Minibinder design against a 4Fe-4S ferredoxin-type protein

The target is a 4Fe-4S ferredoxin-type domain-containing protein from the Terrabacteria group.

Target sequence: MPKRFKVVINQEHCKSCGVCITFCPRQVLGVSEMRNSAGFQPVEAQKPDECTGCTQCAIMCPDACIEVYRVTVTEHPVAAEESVKR

Starting binder sequence: PYEPEFRVDGNHIRILIEEEDEEDAYIRMVAMMMGMSDREARRRIRRDSRLRRLFNRIIRLYRRADRNGGRLSRRDRMRLRMHNMLFHMRLQQ

Folding the sequences together gives this model.
């Protein structure tokens, strides 16, 4: 099954320091052409399909702007009320 | 619907994968980053005393975060970043 990861960036708080770009081995991240309200060009996910979920960008961001999520791919969810009781 | 199994940010570190502990989750991250199997990643960490020491320090911080609702103090976050940076640099050698 394919594994999928999401990188979410709080672009309003990003100061475009570039640390996350340096630490991404798959070159997922890059500087966007947009500017936030403080005038910085925030980072964005430019190659989101390349993300391996290593979380290095999130850990290394000095402004805590980045979250990394792993998404479980499910073909057809089963109704839990029939199969499990907790 | 979106269902996160693993979440990390700079202020909140939580590993949500039910069948894995913090060590297994970090090993999987290393394996994915290096393009190797989980077994190969474990072996590489075990055979390099520097990687092993850094790994243990990182896992201890993850477990502290789990006990504290997923949060680390500012000091512990900076320590995690430092250990993680050093681990990454050693791993790339």
């Amino acid at each position: 099954m394919p594994k999928r990861f999401k990188v979410v960036i709080n672009q309003e708080h990003c100061k475009s320091c570039g640390v996350c770009i340096t630490f991404c081995p798959r070159q997922v991240l890059g500087v966007s052409e947009m500017r936030n309200s403080a005038g910085f060009q925030p980072v964005e996910a430019q190659k989101p399909d390349e993300c391996t979920g290593c979380t290095q960008c999130a850990i290394m961001c000095p402004d805590a702007c980045i979250e990394v999520y792993r998404v479980t791919v499910t073909e057809h969810p089963v109704a839990a009320e029939e199969s499990v009781k907790r | 619907p979106y269902e996160p199994e693993f979440r990390v940010d700079g202020n909140h570190i939580r590993i949500l994968i039910e069948e894995e502990d913090e060590e297994d989750a970090y090993i999987r991250m290393v394996a994915m980053m290096m393009g190797m199997s989980d077994r190969e990643a474990r072996r590489r960490i075990r055979r390099d005393s520097r990687l092993r020491r850094l790994f243990n320090r990182i896992i201890r911080l993850y477990r502290r975060a789990d006990r504290n609702g997923g949060r680390l103090s500012r000091r512990d976050r900076m320590r995690l970043r430092m250990h993680n940076m050093l681990f990454h640099m050693r791993l790339q050698q």

All structures and outcomes here are model predictions, and none has been checked by experiment.

The first step puts L80R into the binder's helix 4. If tested, it is expected to come out behind the parent (the best design so far, here the starting one). L80 only grazes target I59, and with arginine the model cannot place the binder reliably. A charge may be poorly tolerated beside this hydrophobic side chain. The parent stays.

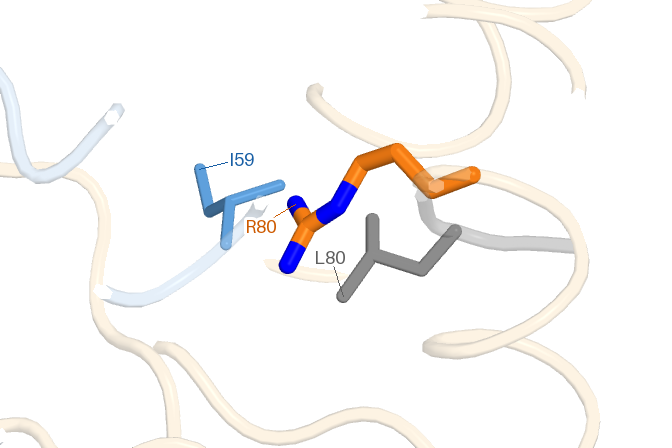
L80R beside target I59, with the old side chain in gray, the new one in orange and target residues in blue. Only one of the repeated predictions is pictured each time, with dashes for its possible hydrogen bonds; some don't hold up in repeat predictions, and the text doesn't count them.

P4S+F6W+R28E is predicted to leave binding about as it is. In strand 1, P4 and F6 brush target Y69, whereas S4 brushes target R70 and the larger W6 rests against it. Binder position 28 stays out of contact with either charge. The mutations are not kept.

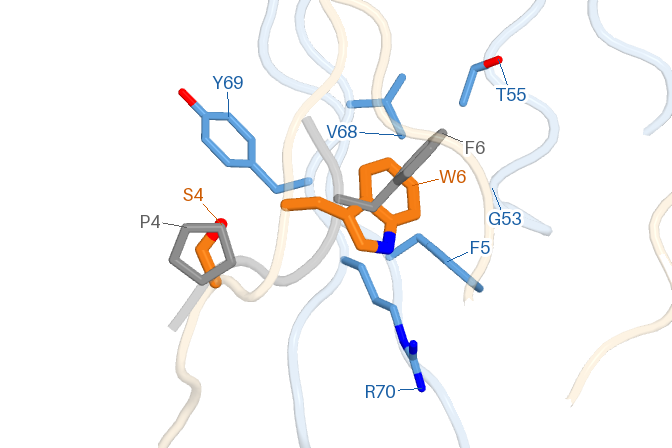
F6W and P4S near target V68, Y69 and R70.

Against the target, M33N+G35E+H88Y performs better than the parent in the model. In helix 1, N33 keeps methionine's contacts with target P25 and C54, adds Q56, and hydrogen-bonds to the F23 backbone. Loop residue E35 forms a salt bridge with target R26, where glycine offered nothing. In helix 4, Y88 lies against target F23 as histidine did and also hydrogen-bonds to Q56. Each adds a polar interaction, so none can take sole credit. This variant becomes the parent.

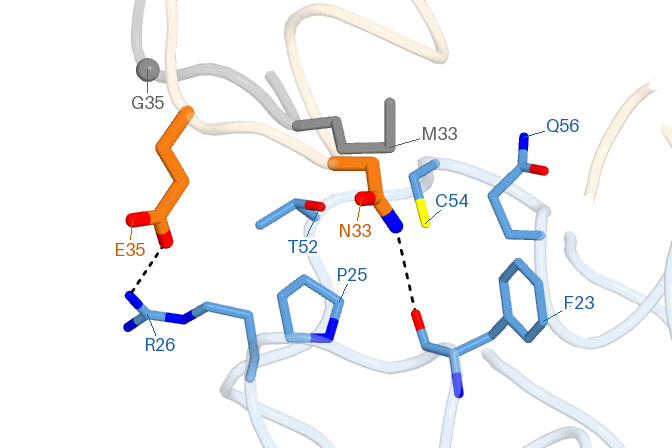
M33N and G35E with target F23, P25, R26, C54 and Q56.

All told, L16E+E19R+R77H is predicted to bind more weakly. None of the original residues, in strand 2, a loop and helix 4 respectively, holds a lasting contact with the target, and the variant has no dependable docked position. The contacts do not explain the loss, and the parent is unchanged.

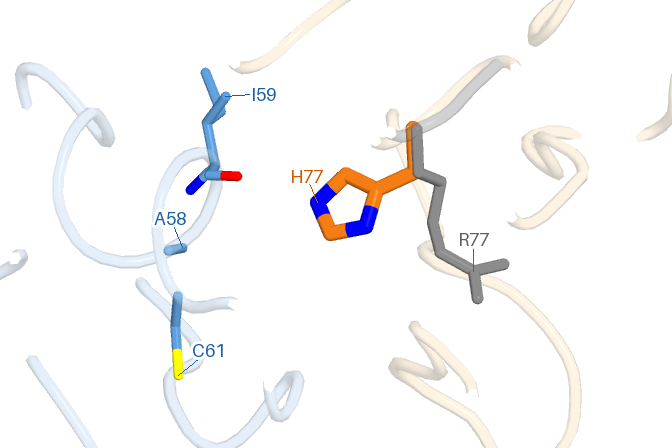
R77H near target A58, I59 and C61, with the variant laid onto the earlier design's pose.

L16E+N84H looks like a far worse binder than the parent in the prediction. L16 is off the interface, but N84 in helix 4 hydrogen-bonds to target Q56 and sits against M60. The variant's placement is uncertain. A ring may fit less well than the small amide, although this step cannot separate that from L16E. Both are dropped.

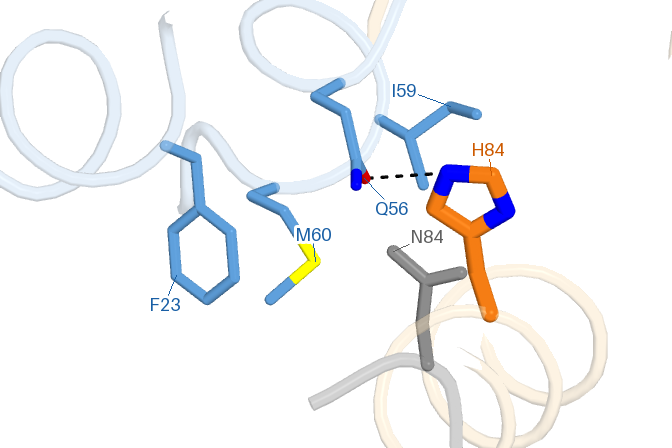
N84H with target F23, Q56, I59 and M60.

If E5L+E23G+Q92L is tested, the model expects it to come out ahead of the parent. E5 forms salt bridges with target K3 and R70, pairs its backbone with R70 and hydrogen-bonds to T72. L5 instead nestles among target F5, V68, Y69 and R70 and pairs with the V68 backbone.

The pose shifts as well. Binder P1 now pairs with target T72, and binder Y2 meets target Y69. Binder R7 leaves target Y69, binder V8 gives up its pairing with target V68, and binder D9 escapes the like charge of target E67. Strand 1 appears to slide into a new register that gives leucine a hydrophobic seat. Binder positions 23 and 92 remain out of contact, though their effect is not isolated. All three mutations carry forward.

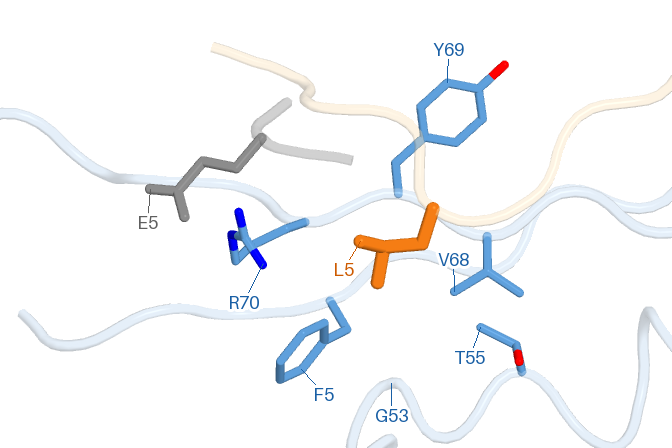
E5L among target F5, V68, Y69 and R70, with the old binder laid onto the new pose.

L5D+E35Q+R81N is predicted to weaken binding sharply, and no trustworthy complex emerges. Aspartate brings a charge to L5's hydrophobic site, and glutamine removes the charge that pairs with target R26. Asparagine is much shorter than R81, which reaches from helix 4 to target M60 and P62. Any of these could contribute, and the parent stays.

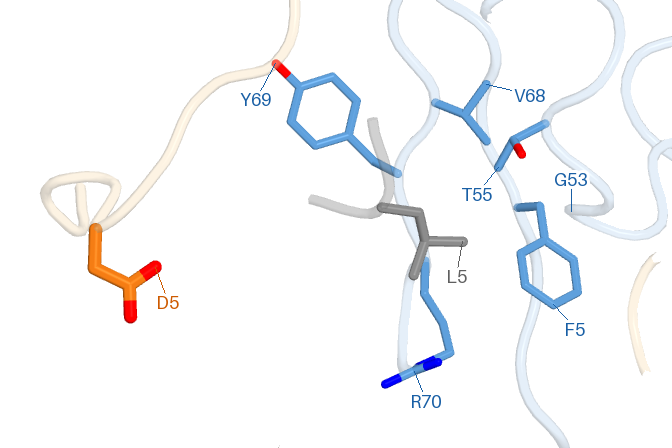
L5D near target F5, V68, Y69 and R70, with the variant laid onto the earlier design's pose.

In the model, E18G+E35G+R79E performs worse against the target than the parent. The glycines remove loop salt bridges, from E18 to target R70 and from E35 to target R26, while binder position 79 makes no contact either way. Helix 1 also loosens: M32 leaves target C54, and N33 loses target Q56 and its bond to the F23 backbone. The acidic loop residues may help hold the binder in place. The variant is set aside.

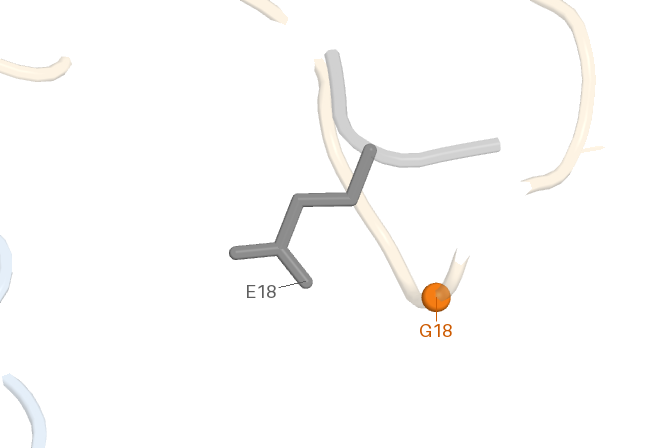
E18G, with the old binder laid onto the new pose and no target residue close enough to draw.

Overall, L16E+R77H is predicted to bind more strongly. R77 only skims target C61 and A64, whereas H77 hydrogen-bonds to the target I59 backbone, and binder R81 gains a bond to the target M60 backbone. Position 16 stays off the interface. The same pair fared worse alongside E19R, so that earlier loss may reflect E19R or the older parent. This variant is the new parent.

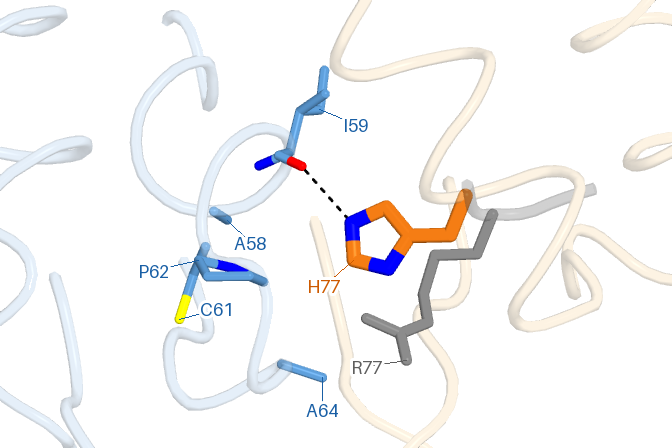
R77H with target I59, C61, P62 and A64.

P1V+L5A+F6L looks like a much poorer binder in the prediction. V1 keeps the backbone pairing with target T72 but loses proline's side-chain contact. In the parent, L5 fills its hydrophobic site, F6 covers target T55, A58, I59 and V68, and both pair with the V68 backbone. Neither A5 nor L6 stays engaged, and binder N33 loses its bond to target F23. Alanine may be too small to anchor the strand, but the causes are not separated. The parent stays.

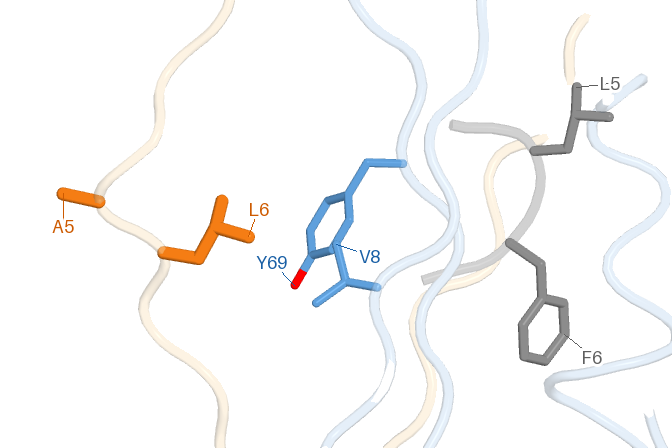
F6L and L5A near target V8 and Y69, with the old binder laid onto the new pose.

If V8P+N84H is tested, it is expected to fall far behind the parent. P8 still touches target A64 and E67 but loses valine's backbone hydrogen bond to E67, consistent with proline lacking an amide hydrogen. H84 keeps the bond to target Q56 while trading M60 for I59, and binder M32 and N33 lose some of their hold. Both variants containing N84H fare badly, which casts suspicion on it without isolating it. Neither mutation is kept.

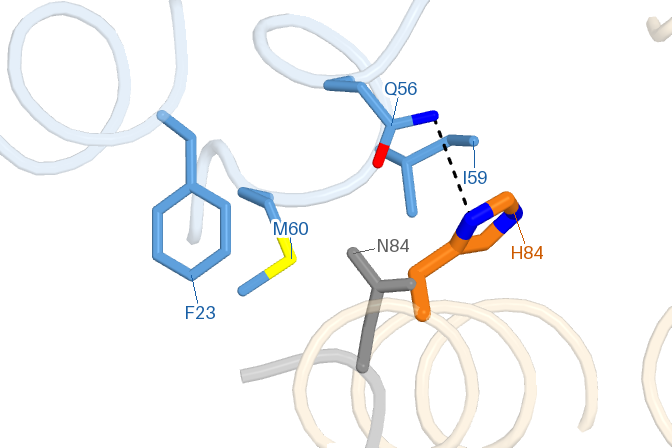
N84H among target F23, Q56, I59 and M60.

L5R+R7Y+E35R greatly weakens predicted binding. R5 keeps target F5 and V68 and hydrogen-bonds to the G53 backbone, but loses leucine's contacts with T55, Y69 and R70. Y7 leans on target E67, which R7 only grazed. R35 forfeits the salt bridge to target R26, and binder V8 loses side-chain contact with target A64 and E67. The new interactions apparently cannot make up for these losses, so the parent stands.

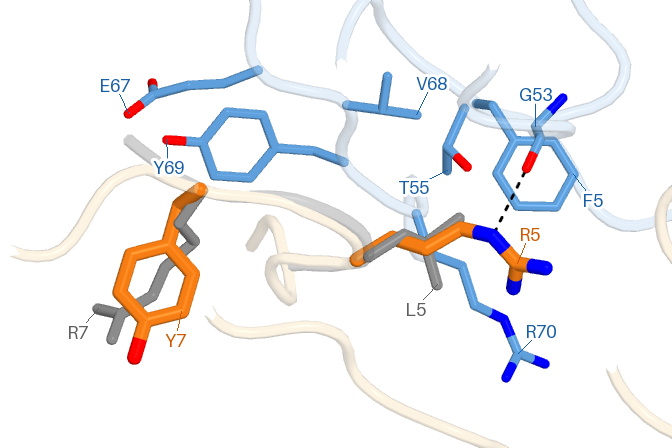
L5R and R7Y with target F5, G53, E67, V68, Y69 and R70.

Against the target, P1V+L5V+R74I is computed to perform worse than the parent. V1 again keeps only the backbone pairing with target T72. The shorter V5 retains most of leucine's site but misses target T55. In helix 4, I74 cannot replace arginine's hydrogen bond to the target P62 backbone. Several small losses may add up, and the variant is dropped.

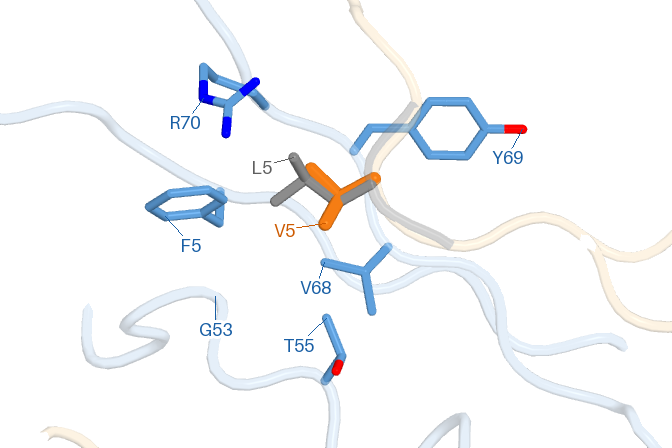
L5V among target F5, T55, V68, Y69 and R70.

All told, Y2F+R7Q+Y62F binds about the same in the model. F2 touches target K6, Y69 and V71 just as tyrosine does, suggesting that the ring matters more than the hydroxyl. Q7, like R7, is marginal near target E67, and F62 in helix 3 loses only a faint contact with target I59. The parent is retained.

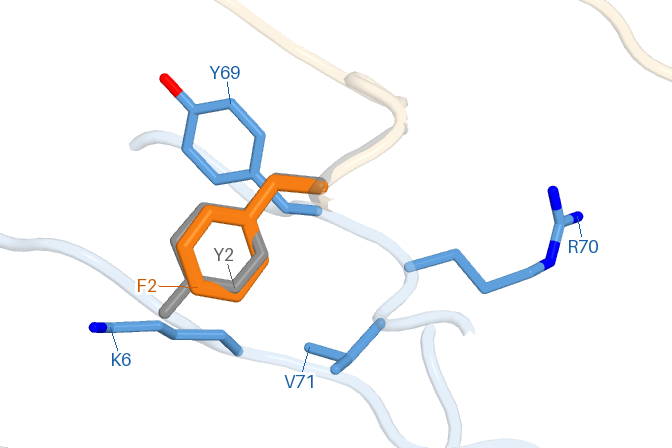
Y2F with target K6, Y69, R70 and V71.

N33D looks like a worse binder than the parent in the prediction. D33 still touches target P25 and C54 but loses Q56 and the hydrogen bond to the F23 backbone. This single mutation suggests that the site wants a neutral donor, since aspartate's carboxylate cannot donate to a backbone carbonyl. N33 stays.

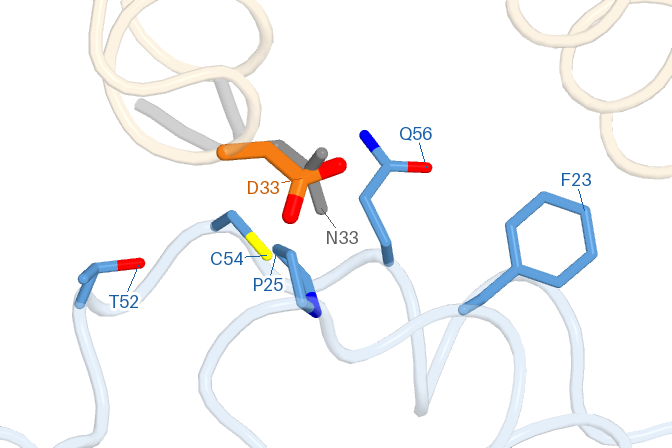
N33D with target F23, P25, C54 and Q56.

If tested, V8I+I13V+L80F is expected to trail the parent. I8 keeps valine's contacts with target A64 and E67, and F80 sits against target I59 as leucine does. In strand 2, the shorter V13 scarcely reaches target A64, and binder R81 loses its bond to the target M60 backbone. With some contacts gained elsewhere, the cause is unclear. The parent stays.

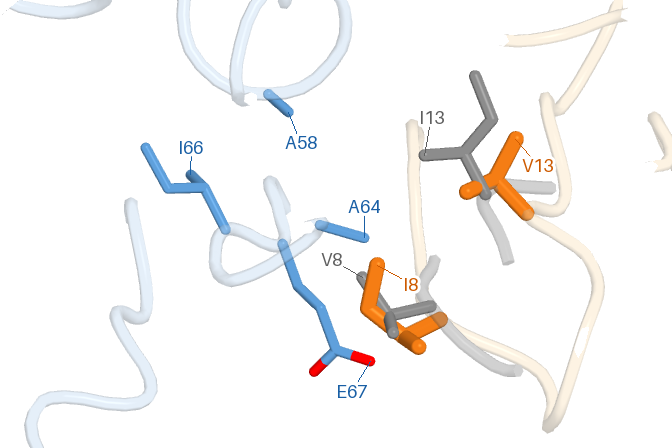
V8I and I13V near target A58, A64, I66 and E67.

F6L on its own strengthens predicted binding. L6 keeps target T55, A58 and I59 and the backbone pairing with V68, giving up only side-chain contact with V68. Binder L5 now also reaches target G53, although binder R81 loses its bond to target M60. The smaller side chain may let the strand settle more closely. The earlier loss with P1V+L5A+F6L therefore probably comes from the other mutations or the combination. F6L joins the parent.

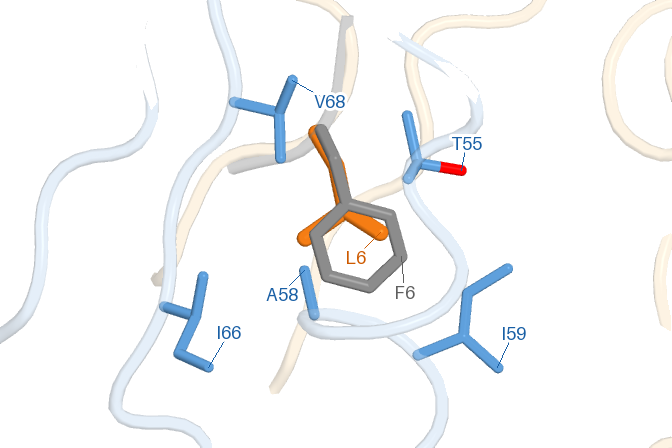
F6L with target T55, A58, I59 and V68.

Against the target, L6T+R7Q+V8A performs far worse than the parent in the model. T6 adds a hydrogen bond to the target V68 backbone but no longer reaches I59. A8 keeps its backbone bond to target E67 but loses side-chain contact there, and position 7 remains marginal. Binder I13 moves from target A64 to A58, and binder N33 loses its bond to target F23. Backbone pairing seems insufficient without hydrophobic bulk. The variant is not kept.

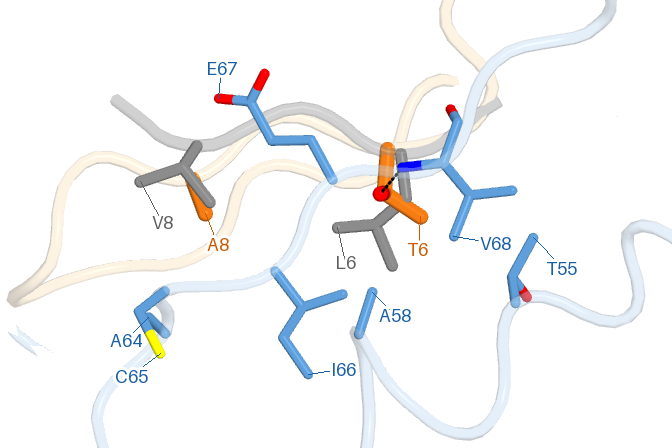
L6T and V8A with target T55, A58, A64, E67 and V68.

The best design is the F6L variant, which carries E5L+F6L+L16E+E23G+M33N+G35E+R77H+H88Y+Q92L relative to the start. It is predicted to bind far better than the starting design, with a confidently modelled interface.

Final binder sequence: PYEPLLRVDGNHIRIEIEEEDEGDAYIRMVAMNMEMSDREARRRIRRDSRLRRLFNRIIRLYRRADRNGGRLSRRDHMRLRMHNMLFYMRLLQ

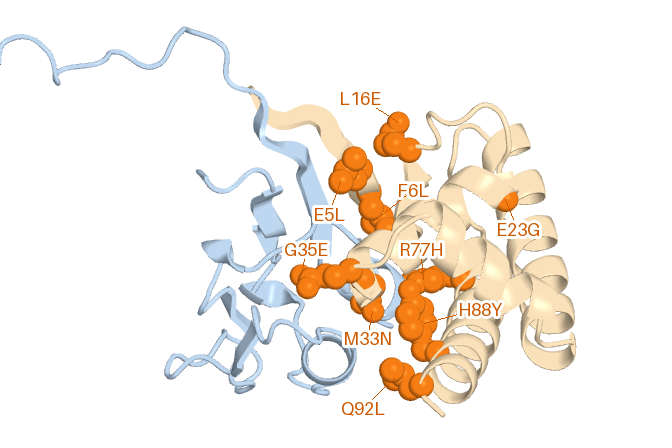
The final complex, with the target in pale blue, the binder in pale orange and side chains that differ from the start as orange spheres.

The predictions favor a binder strand that pairs with the target backbone from E67 to T72 and is held there by hydrophobic side chains. Leucine suits binder position 5, against target F5, V68 and Y69, and position 6, against target T55, A58 and I59. Position 2 accepts tyrosine or phenylalanine, while binder V8 and I13 cover target A64.

Around that strand, the models favor a neutral donor at binder position 33 for the target F23 backbone, and an acid at 35 for target R26. Helix 4 does best with H77, L80 and R81 against target I59, N84 and Y88 bonding to target Q56, and M85 and Y88 against target F23.

The predictions argue against arginine at binder position 80 and aspartate at 33. With less certainty, because these changes come in combinations, they also disfavor small or charged residues at 5, threonine at 6, proline or alanine at 8, histidine at 84, and loss of the acid at 35.